# Fitting a helical minibinder to a truncated hemoglobin

A phenylalanine in one of the target's helices lies against both the second and third helices of the starting binder. The target is a group 1 truncated hemoglobin from Perkinsus, and the binder is a 92-residue minibinder with three helices.

Target sequence: MSSLYETIGGAPAVDAAVELFYKKNLSDERIKNVFAKTDMSKLKDHQRNFLTYAFGGPNNYTGRSMRAAHEGYNITELQFDAVVENLTNTLKELGVGQDSIDQVIAIASGQHDNVVGH

Starting binder sequence: SESEEEREELIEALEELLERVAELLAPYPGDPRVVYYYQQALLLVAIVVIVFRRGGEESEEQREAFAEMIEEMEEEVDELAEELEEEEEEAQ

Modelled complex:
């Protein structure tokens, strides 16, 4: 039985997902300033190892969080929505089916009451 | 079936994880560590959803791996929460 990692295309597919998702986040005016002084290479490596572990590939996952200095800025609900939007657009560009994308959105929206149609 | 119940339990655990991270993001919205874990939790949701939508072809070992990843991230988020509280107290 092949691993899910191999089924989705292995390391190149994981790398593409990581690069595309973080490219969208780093260029998004709503959220990019949060990471202005962060060494993004370490975050991308952590995410790559995380996804590789999640899909059953070679395992380098460590779980270490990155410390970062930040210039206190107000994050709005728009920043939460921006991350979800960038993820769904990443999945669309990678060919993930809409039913799967809708379920991801439903799970993500369950923890943000102000996106419910009140 | 047992596999359907395990999938439901994993989805609930993912929802709880997202809720935990969202609770941290409200008081610390500009902290890149908190935003990073929000991104990571959402990526895990996407992975699990995609795997489960394949009609139950995942193995029990894969479900156990997802549970371990959720638990590890919960521990990392709890550690971050403690660190943020200590930093806030020191900044008084």
């Amino acid at each position: 039985m092949s691993s899910l990692y191999e089924t989705i295309g292995g390391a190149p597919a994981v790398d593409a997902a990581v690069e595309l998702f973080y490219k969208k986040n780093l260029s998004d005016e709503r959220i990019k300033n949060v990471f202005a002084k962060t060494d993004m290479s370490k975050l991308k490596d952590h995410q790559r190892n995380f996804l590789t572990y999640a899909f059953g590939g070679p395992n380098n996952y460590t779980g270490r969080s990155m410390r970062a200095a930040h210039e206190g800025y107000n994050i709005t609900e728009l920043q939460f929505d921006a991350v979800v939007e960038n993820l769904t657009n990443t999945l669309k560009e990678l060919g993930v089916g809409q039913d799967s994308i809708d379920q991801v959105i439903a799970i993500a929206s369950g923890q943000h009451d102000n996106v419910v149609g009140h | 079936s047992e596999s359907e119940e395990e999938r439901e339990e994993l989805i609930e655990a993912l929802e709880e994880l997202l809720e935990r991270v969202a609770e941290l993001l409200a008081p610390y919205p500009g902290d890149p560590r908190v935003v990073y874990y929000y991104q990571q939790a959402l990526l895990l949701v996407a992975i699990v959803v995609i795997v489960f939508r394949r009609g139950g072809e995942e193995s029990e070992e894969q479900r156990e791996a997802f549970a371990e990843m959720i638990e590890e991230m919960e521990e990392e988020v709890d550690e971050l929460a403690e660190e943020l509280e200590e930093e806030e107290e020191e900044a008084q």

That phenylalanine is target F50. Binder helix 2 supplies most of the interface, while helix 1 meets target F80 and I107 and helix 3 meets target Y53 and Y61. All structures and binding effects here come from computation, not measurement. Each mutant is compared with the parent, the best design at that point.

## Helix 2 and its flanking contacts

The first mutant combines Y37L, Y38F and Q39I. Binder Y37 hydrogen-bonds to the backbone of target G63 and touches S65, binder Y38 lies on target F80 and V83, and binder Q39 meets target F21, Y22 and V83. The predicted binding call is a loss. No reliable pose emerges, so the cause is uncertain. Each edit removes a polar group, and branched isoleucine may also fit poorly in the glutamine's space.

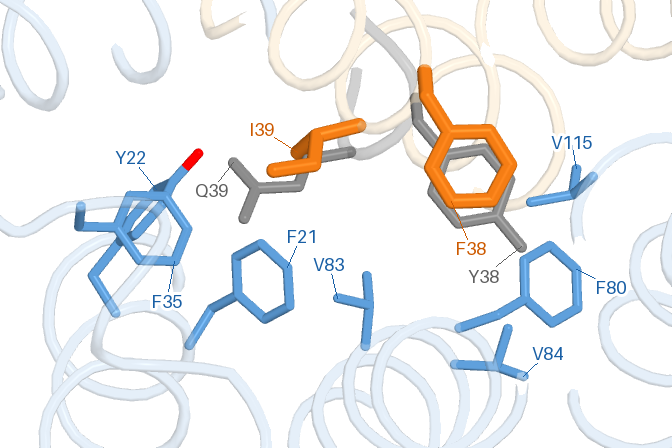
Binder Q39I and Y38F near target F21, Y22, F80 and V83, with old side chains gray, new ones orange and target residues blue. These views use one predicted model apiece and draw its polar contacts as dashes; only those that persist from model to model count as bonds in the text.

P32T replaces a proline touching target V34, F35 and H70, while E83Y replaces a glutamate salt-bridged to target R67. The pair is expected to leave affinity intact, and the parent stays. Binder T32 touches target Y73 instead, binder Y83 finds no steady partner, and binder E15 gains a hydrogen bond to target H112. The salt bridge seems dispensable here.

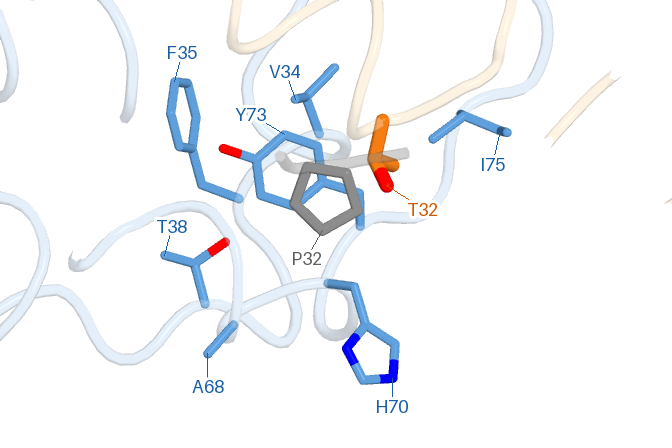
Binder P32T with target V34, F35, H70 and Y73.

E15D, Q40Y and A65N alter one position in each helix. Binder E15 touches target I107, binder Q40 hydrogen-bonds to target Q47 and rests on F50, and binder A65 grazes target Y53. In the model, these edits appear to impair binding. The mutant cannot be placed with confidence. A tyrosine ring may crowd the glutamine's site, although the other edits could contribute.

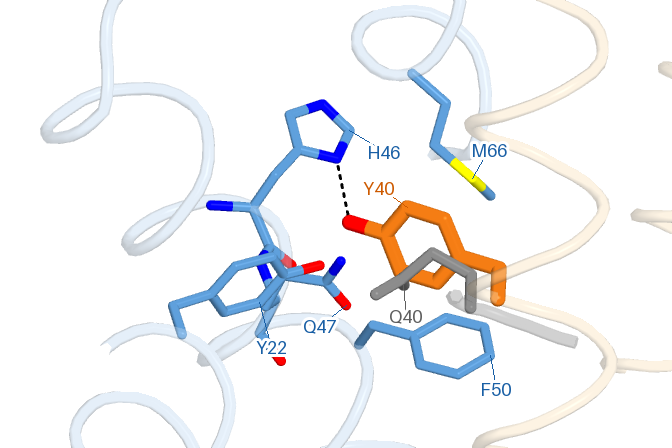
Binder Q40Y with target H46, Q47 and F50.

The next mutant carries D31S, V49L and M69W. The loop aspartate brushes target V34 and H70, the valine sits against target S100, Q103 and V104, and the methionine covers target F50, Y53 and A54. Predicted binding deteriorates. There is no dependable complex to inspect, but a longer leucine or a rigid tryptophan could overfill a site that is already packed.

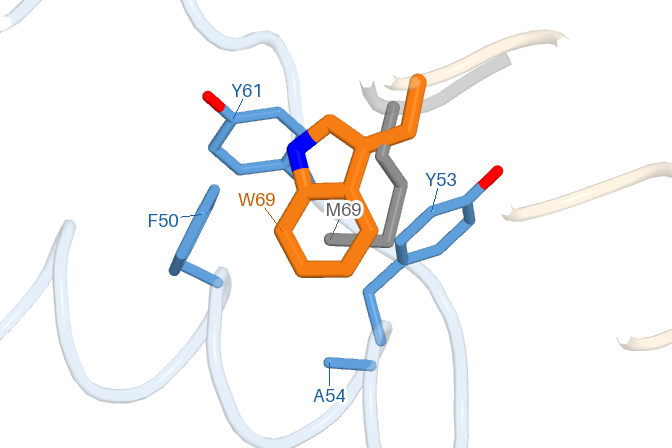
Binder M69W with target F50, Y53, A54 and Y61.

L44S and V45F change neighbors in mid-helix 2, where the leucine contacts target F50 and the valine contacts target V104 and I107. With both edits, the complex is predicted to be less stable. Its geometry is unresolved. Serine plausibly gives up hydrophobic packing, while phenylalanine may need more room than the valine's site offers.

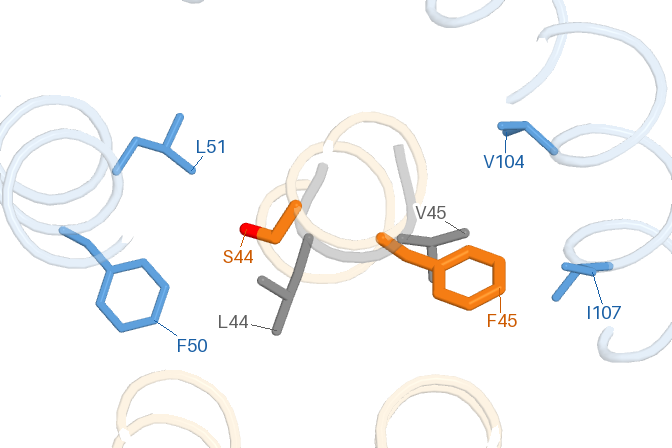
Binder V45F and L44S with target F50, L51, V104 and I107.

L18Q and A22I in helix 1 come with L44I. Binder L18 lies against target I107 and Q111, binder A22 only skims Q111, and binder L44 rests on target F50. After these edits, the binder is expected to bind more loosely. No convincing pose results. Polar glutamine may suit the leucine's site poorly, and the beta-branched isoleucines may disturb helix packing.

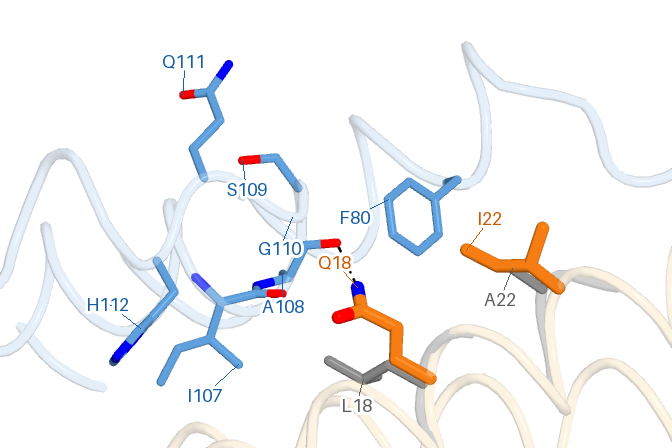
Binder L18Q and A22I with target F80, I107 and Q111.

## Around target F21, F35 and F80

V35F, Y36F and M73A come next. The valine touches target V34 and F35, the tyrosine meets target L43 and hydrogen-bonds to H46, and the methionine contacts target F50. The computed binding call is no change, and the edits are not kept. The ring at binder position 35 also reaches target I75 and V83, and binder Q39 gains a hydrogen bond to target N25. These gains may offset the loss of the tyrosine's hydrogen bond and the methionine's contact.

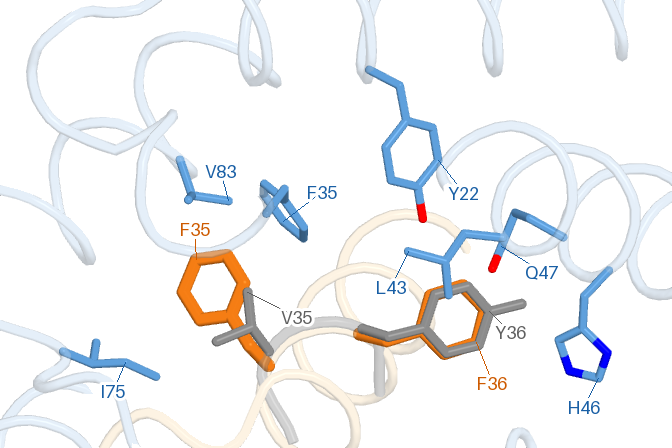
Binder Y36F and V35F with target F35, L43, H46, I75 and V83.

Q39A shortens the glutamine beside target F21, Y22 and V83, and I47L reshapes the side chain against target L51, A54 and F55. Together they are expected to lower affinity. The model settles on no trustworthy arrangement. Both mutants that replace binder Q39 fare poorly, suggesting that its length and amide matter, though neither isolates it.

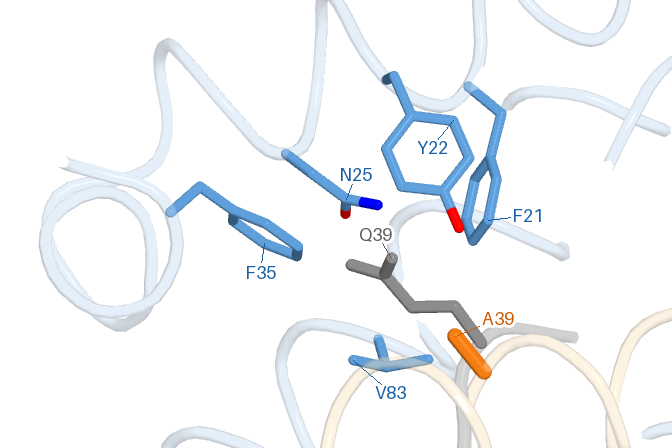
Binder Q39A with target F21, Y22, N25 and V83.

P32A revisits the proline on target V34, F35 and H70, while F66L changes a helix 3 contact with target A54. The pair appears to have no effect on modelled binding, so the parent stays. Binder A32 retains only target H70, and binder L66 still reaches target A54. Binder E15 again bonds to target H112. Neither the proline nor the aromatic ring seems essential.

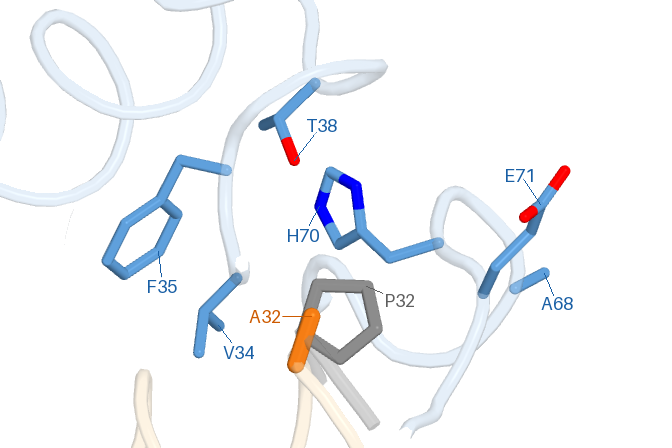
Binder P32A with target V34, F35 and H70.

E19L and E83P replace glutamates that respectively touch target Q111 and pair with target R67. Predicted binding remains comparable, and neither edit is carried forward. The pose shifts, with the leucine scarcely reaching Q111 and the proline making no lasting contact. This again suggests that the salt bridge contributes little.

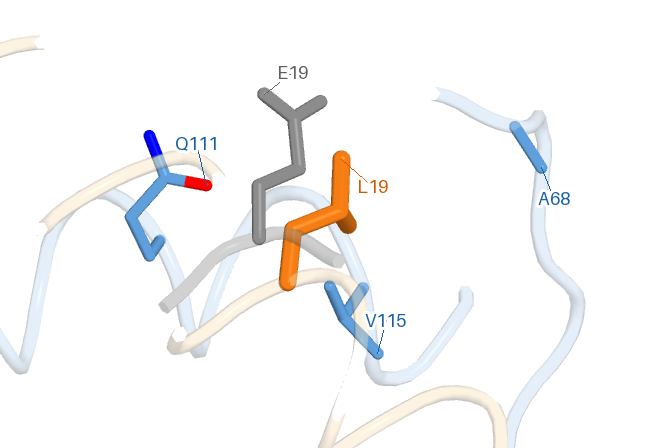
Binder E19L with target A68, Q111 and V115.

L25F, P29M and L42W span helix 1, the following loop and helix 2. Binder L25 rests on target F80, binder P29 grazes target Y73, and binder L42 meets target V83 and A108. If the binder acquires these edits, the complex is expected to be less stable. Its pose is uncertain. All three side chains grow, and tryptophan in particular may hold the helices apart.

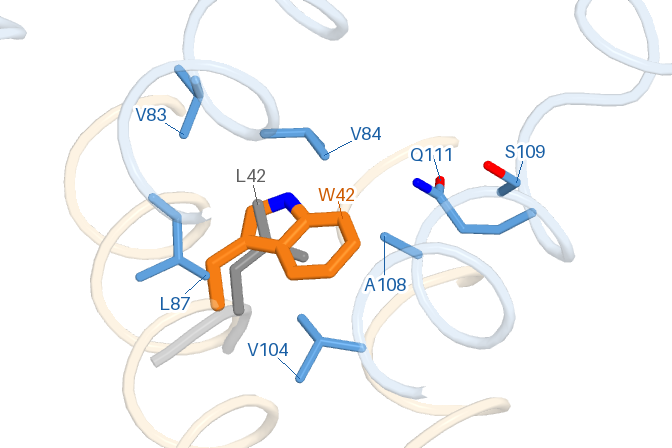
Binder L42W, laid onto the parent's pose, with target V83, V84, L87 and A108.

## The target Y53 and F50 flank

A65R and E72M sit on helix 3, where the alanine only brushes target Y53 and the glutamate only brushes target Y61. After these edits, the binder is predicted to bind far more tightly, and this mutant becomes the parent. Binder R65 lies against target Y53 and G56 and hydrogen-bonds to the backbone of Y53, G56 and G57. Binder M72 settles onto target Y61. Arginine can reach and donate to exposed carbonyls, while methionine offers an aromatic ring a flexible nonpolar surface. Both plausibly help, but their shares cannot be separated.

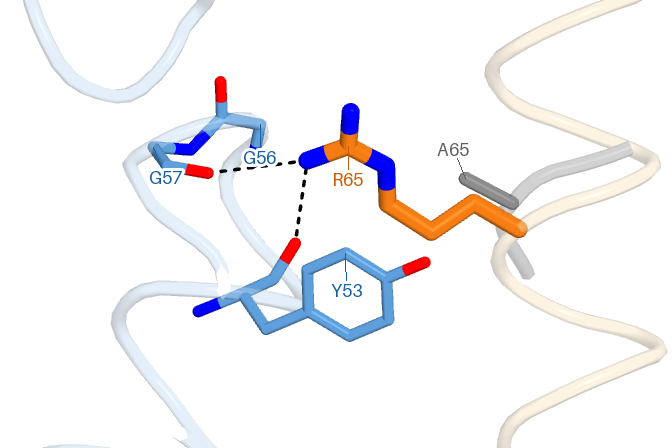
Binder A65R with target Y53, G56 and G57.

On this parent, E19R changes a residue with no steady target contact, and L44F changes the leucine on target F50. The predicted binding call is no change, so the parent stands. Binder R19 remains unengaged, while binder F44 touches target A54 as well as F50. Binder E68 loses its packing on target Y53. The ring seems to be accommodated without net benefit.

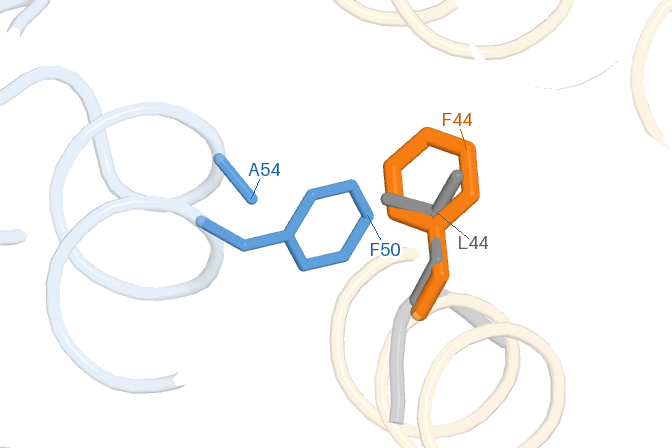
Binder L44F with target F50 and A54.

## The ends and center of helix 2

Y36R, V51A and R53M edit both ends of helix 2. Binder Y36 nestles among target L43, H46, Q47 and M66, hydrogen-bonding to H46 and the Q47 backbone. Binder V51 grazes target L4, and binder R53 lies along target D99, S100 and Q103. These edits are expected to lower affinity sharply. Binder R36 bonds to target T38 and keeps M66 but leaves the tyrosine's other partners, and binder P32 comes off target V34 and F35. The alanine still skims target L4, and the methionine retains D99 and S100. Since phenylalanine is tolerated at binder position 36, losing the ring is a plausible cause, though not an isolated one.

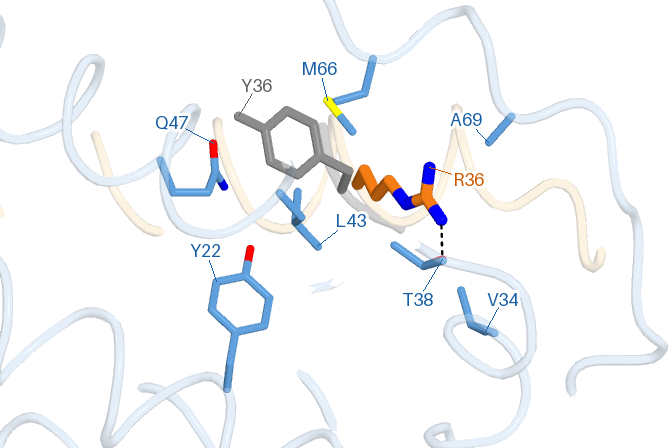
Binder Y36R with target T38, L43, Q47 and M66.

R33K, Y37L and L43F follow. In the parent, the arginine touches target H70, the tyrosine only skims target R64, S65 and M66, and the leucine sits among target F21, Q47 and L51. The combination appears to improve modelled binding and becomes the parent. Binder F43 keeps the leucine's partners and adds target L87, which binder L42 now also touches. Binder K33 meets target M66, binder L37 has no steady partner, and binder Q40 loses its hydrogen bond to target Q47. Fuller packing of a largely hydrophobic pocket is the likeliest explanation.

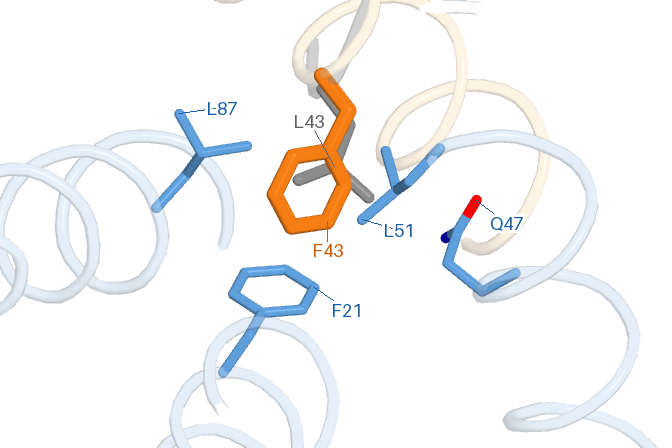
Binder L43F with target F21, Q47, L51 and L87.

The next mutant has V35F, L37Y and L44F. Binder V35 touches target I31, V34 and F35, binder L37 is unengaged, and binder L44 rests on target F50. Predicted binding deteriorates greatly. The ring at binder position 35 trades target I31 and F35 for I75, F80 and V83. Binder Y37 brushes target S65, and binder F44 adds target A54. Meanwhile, helix 1 loses contacts with target F80, A108 and H112. Both phenylalanine edits are tolerated in earlier mutants, so their bulk may become costly together or alongside binder F43.

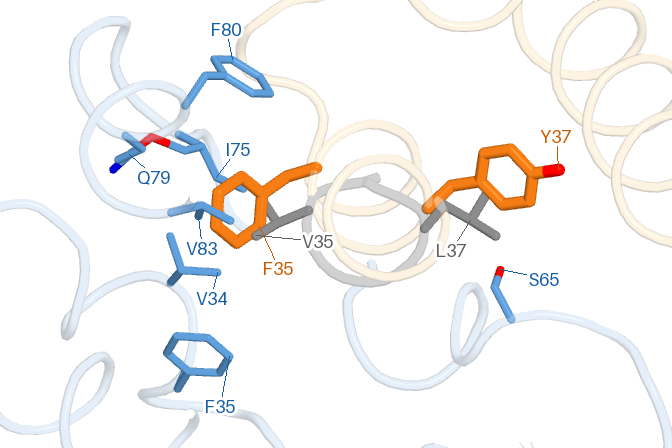
Binder V35F and L37Y with target V34, S65, I75, F80 and V83.

I50F changes the isoleucine on target L4 and V96, and R53S replaces an arginine that salt-bridges to target D99 and hydrogen-bonds to S100. With these edits, the complex is predicted to be about as stable as before, and the parent stays. The new ring touches target L4 and I8, while the serine hardly reaches S100. Either the polar contacts are worth little or the new packing compensates.

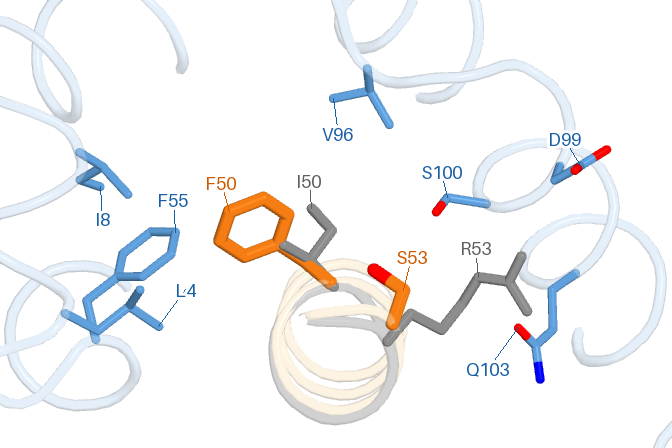
Binder R53S and I50F with target L4, I8, V96, D99 and S100.

F43L replaces the ring among target F21, Q47, L51 and L87, while Q62S shortens a helix 3 glutamine bonded to the backbone of target A54. After these edits, the binder is expected to bind more loosely. Binder L43 and L42 both fall short of target L87, and binder S62 loses the backbone bond. New hydrogen bonds to target Q47 and H70 apparently do not compensate. This supports a role for the ring, although Q62S may share the cost.

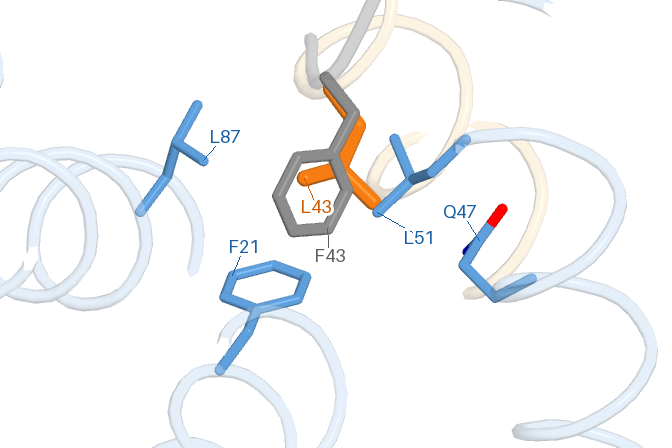
Binder F43L with target F21, Q47, L51 and L87.

## The whole interface

The best design carries R33K, Y37L, L43F, A65R and E72M. It has a confidently modelled interface and is predicted to bind far better than the start.

Final binder sequence: SESEEEREELIEALEELLERVAELLAPYPGDPKVVYLYQQALFLVAIVVIVFRRGGEESEEQRERFAEMIEMMEEEVDELAEELEEEEEEAQ

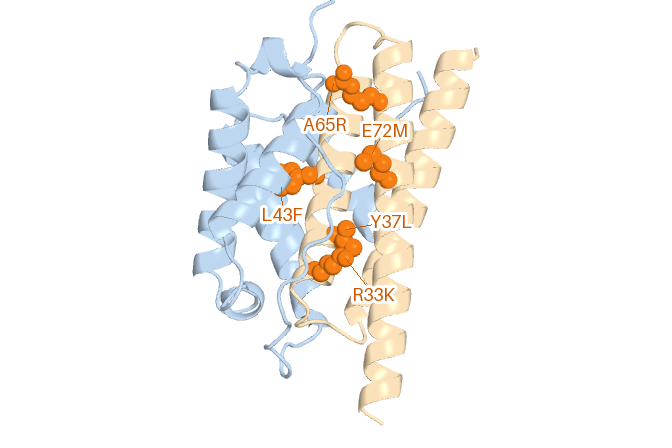
The final complex, with the target pale blue, the binder pale orange and side chains that differ from the start as orange spheres.

The predictions favor a closely fitted, largely hydrophobic helix 2. Binder position 43 suits a phenylalanine reaching target L87, position 36 an aromatic ring beside target H46, and position 39 a glutamine that can hydrogen-bond to target Y22 and N25. On helix 3, they favor long side chains: arginine at 65 for the target backbone at Y53, G56 and G57, methionine at 72 against target Y61, and possibly glutamine at 62. Binder positions 19, 32 and 83 appear permissive.

The predictions also favor keeping the existing aliphatic residues at binder positions 18, 35, 42, 44, 45, 47, 49 and 69. They argue against arginine at 36, large rings at 40, 42, 45 or 69, and adding rings at 35, 37 and 44 together once 43 is aromatic. Because every mutant combines edits, each preference for a single position remains an inference.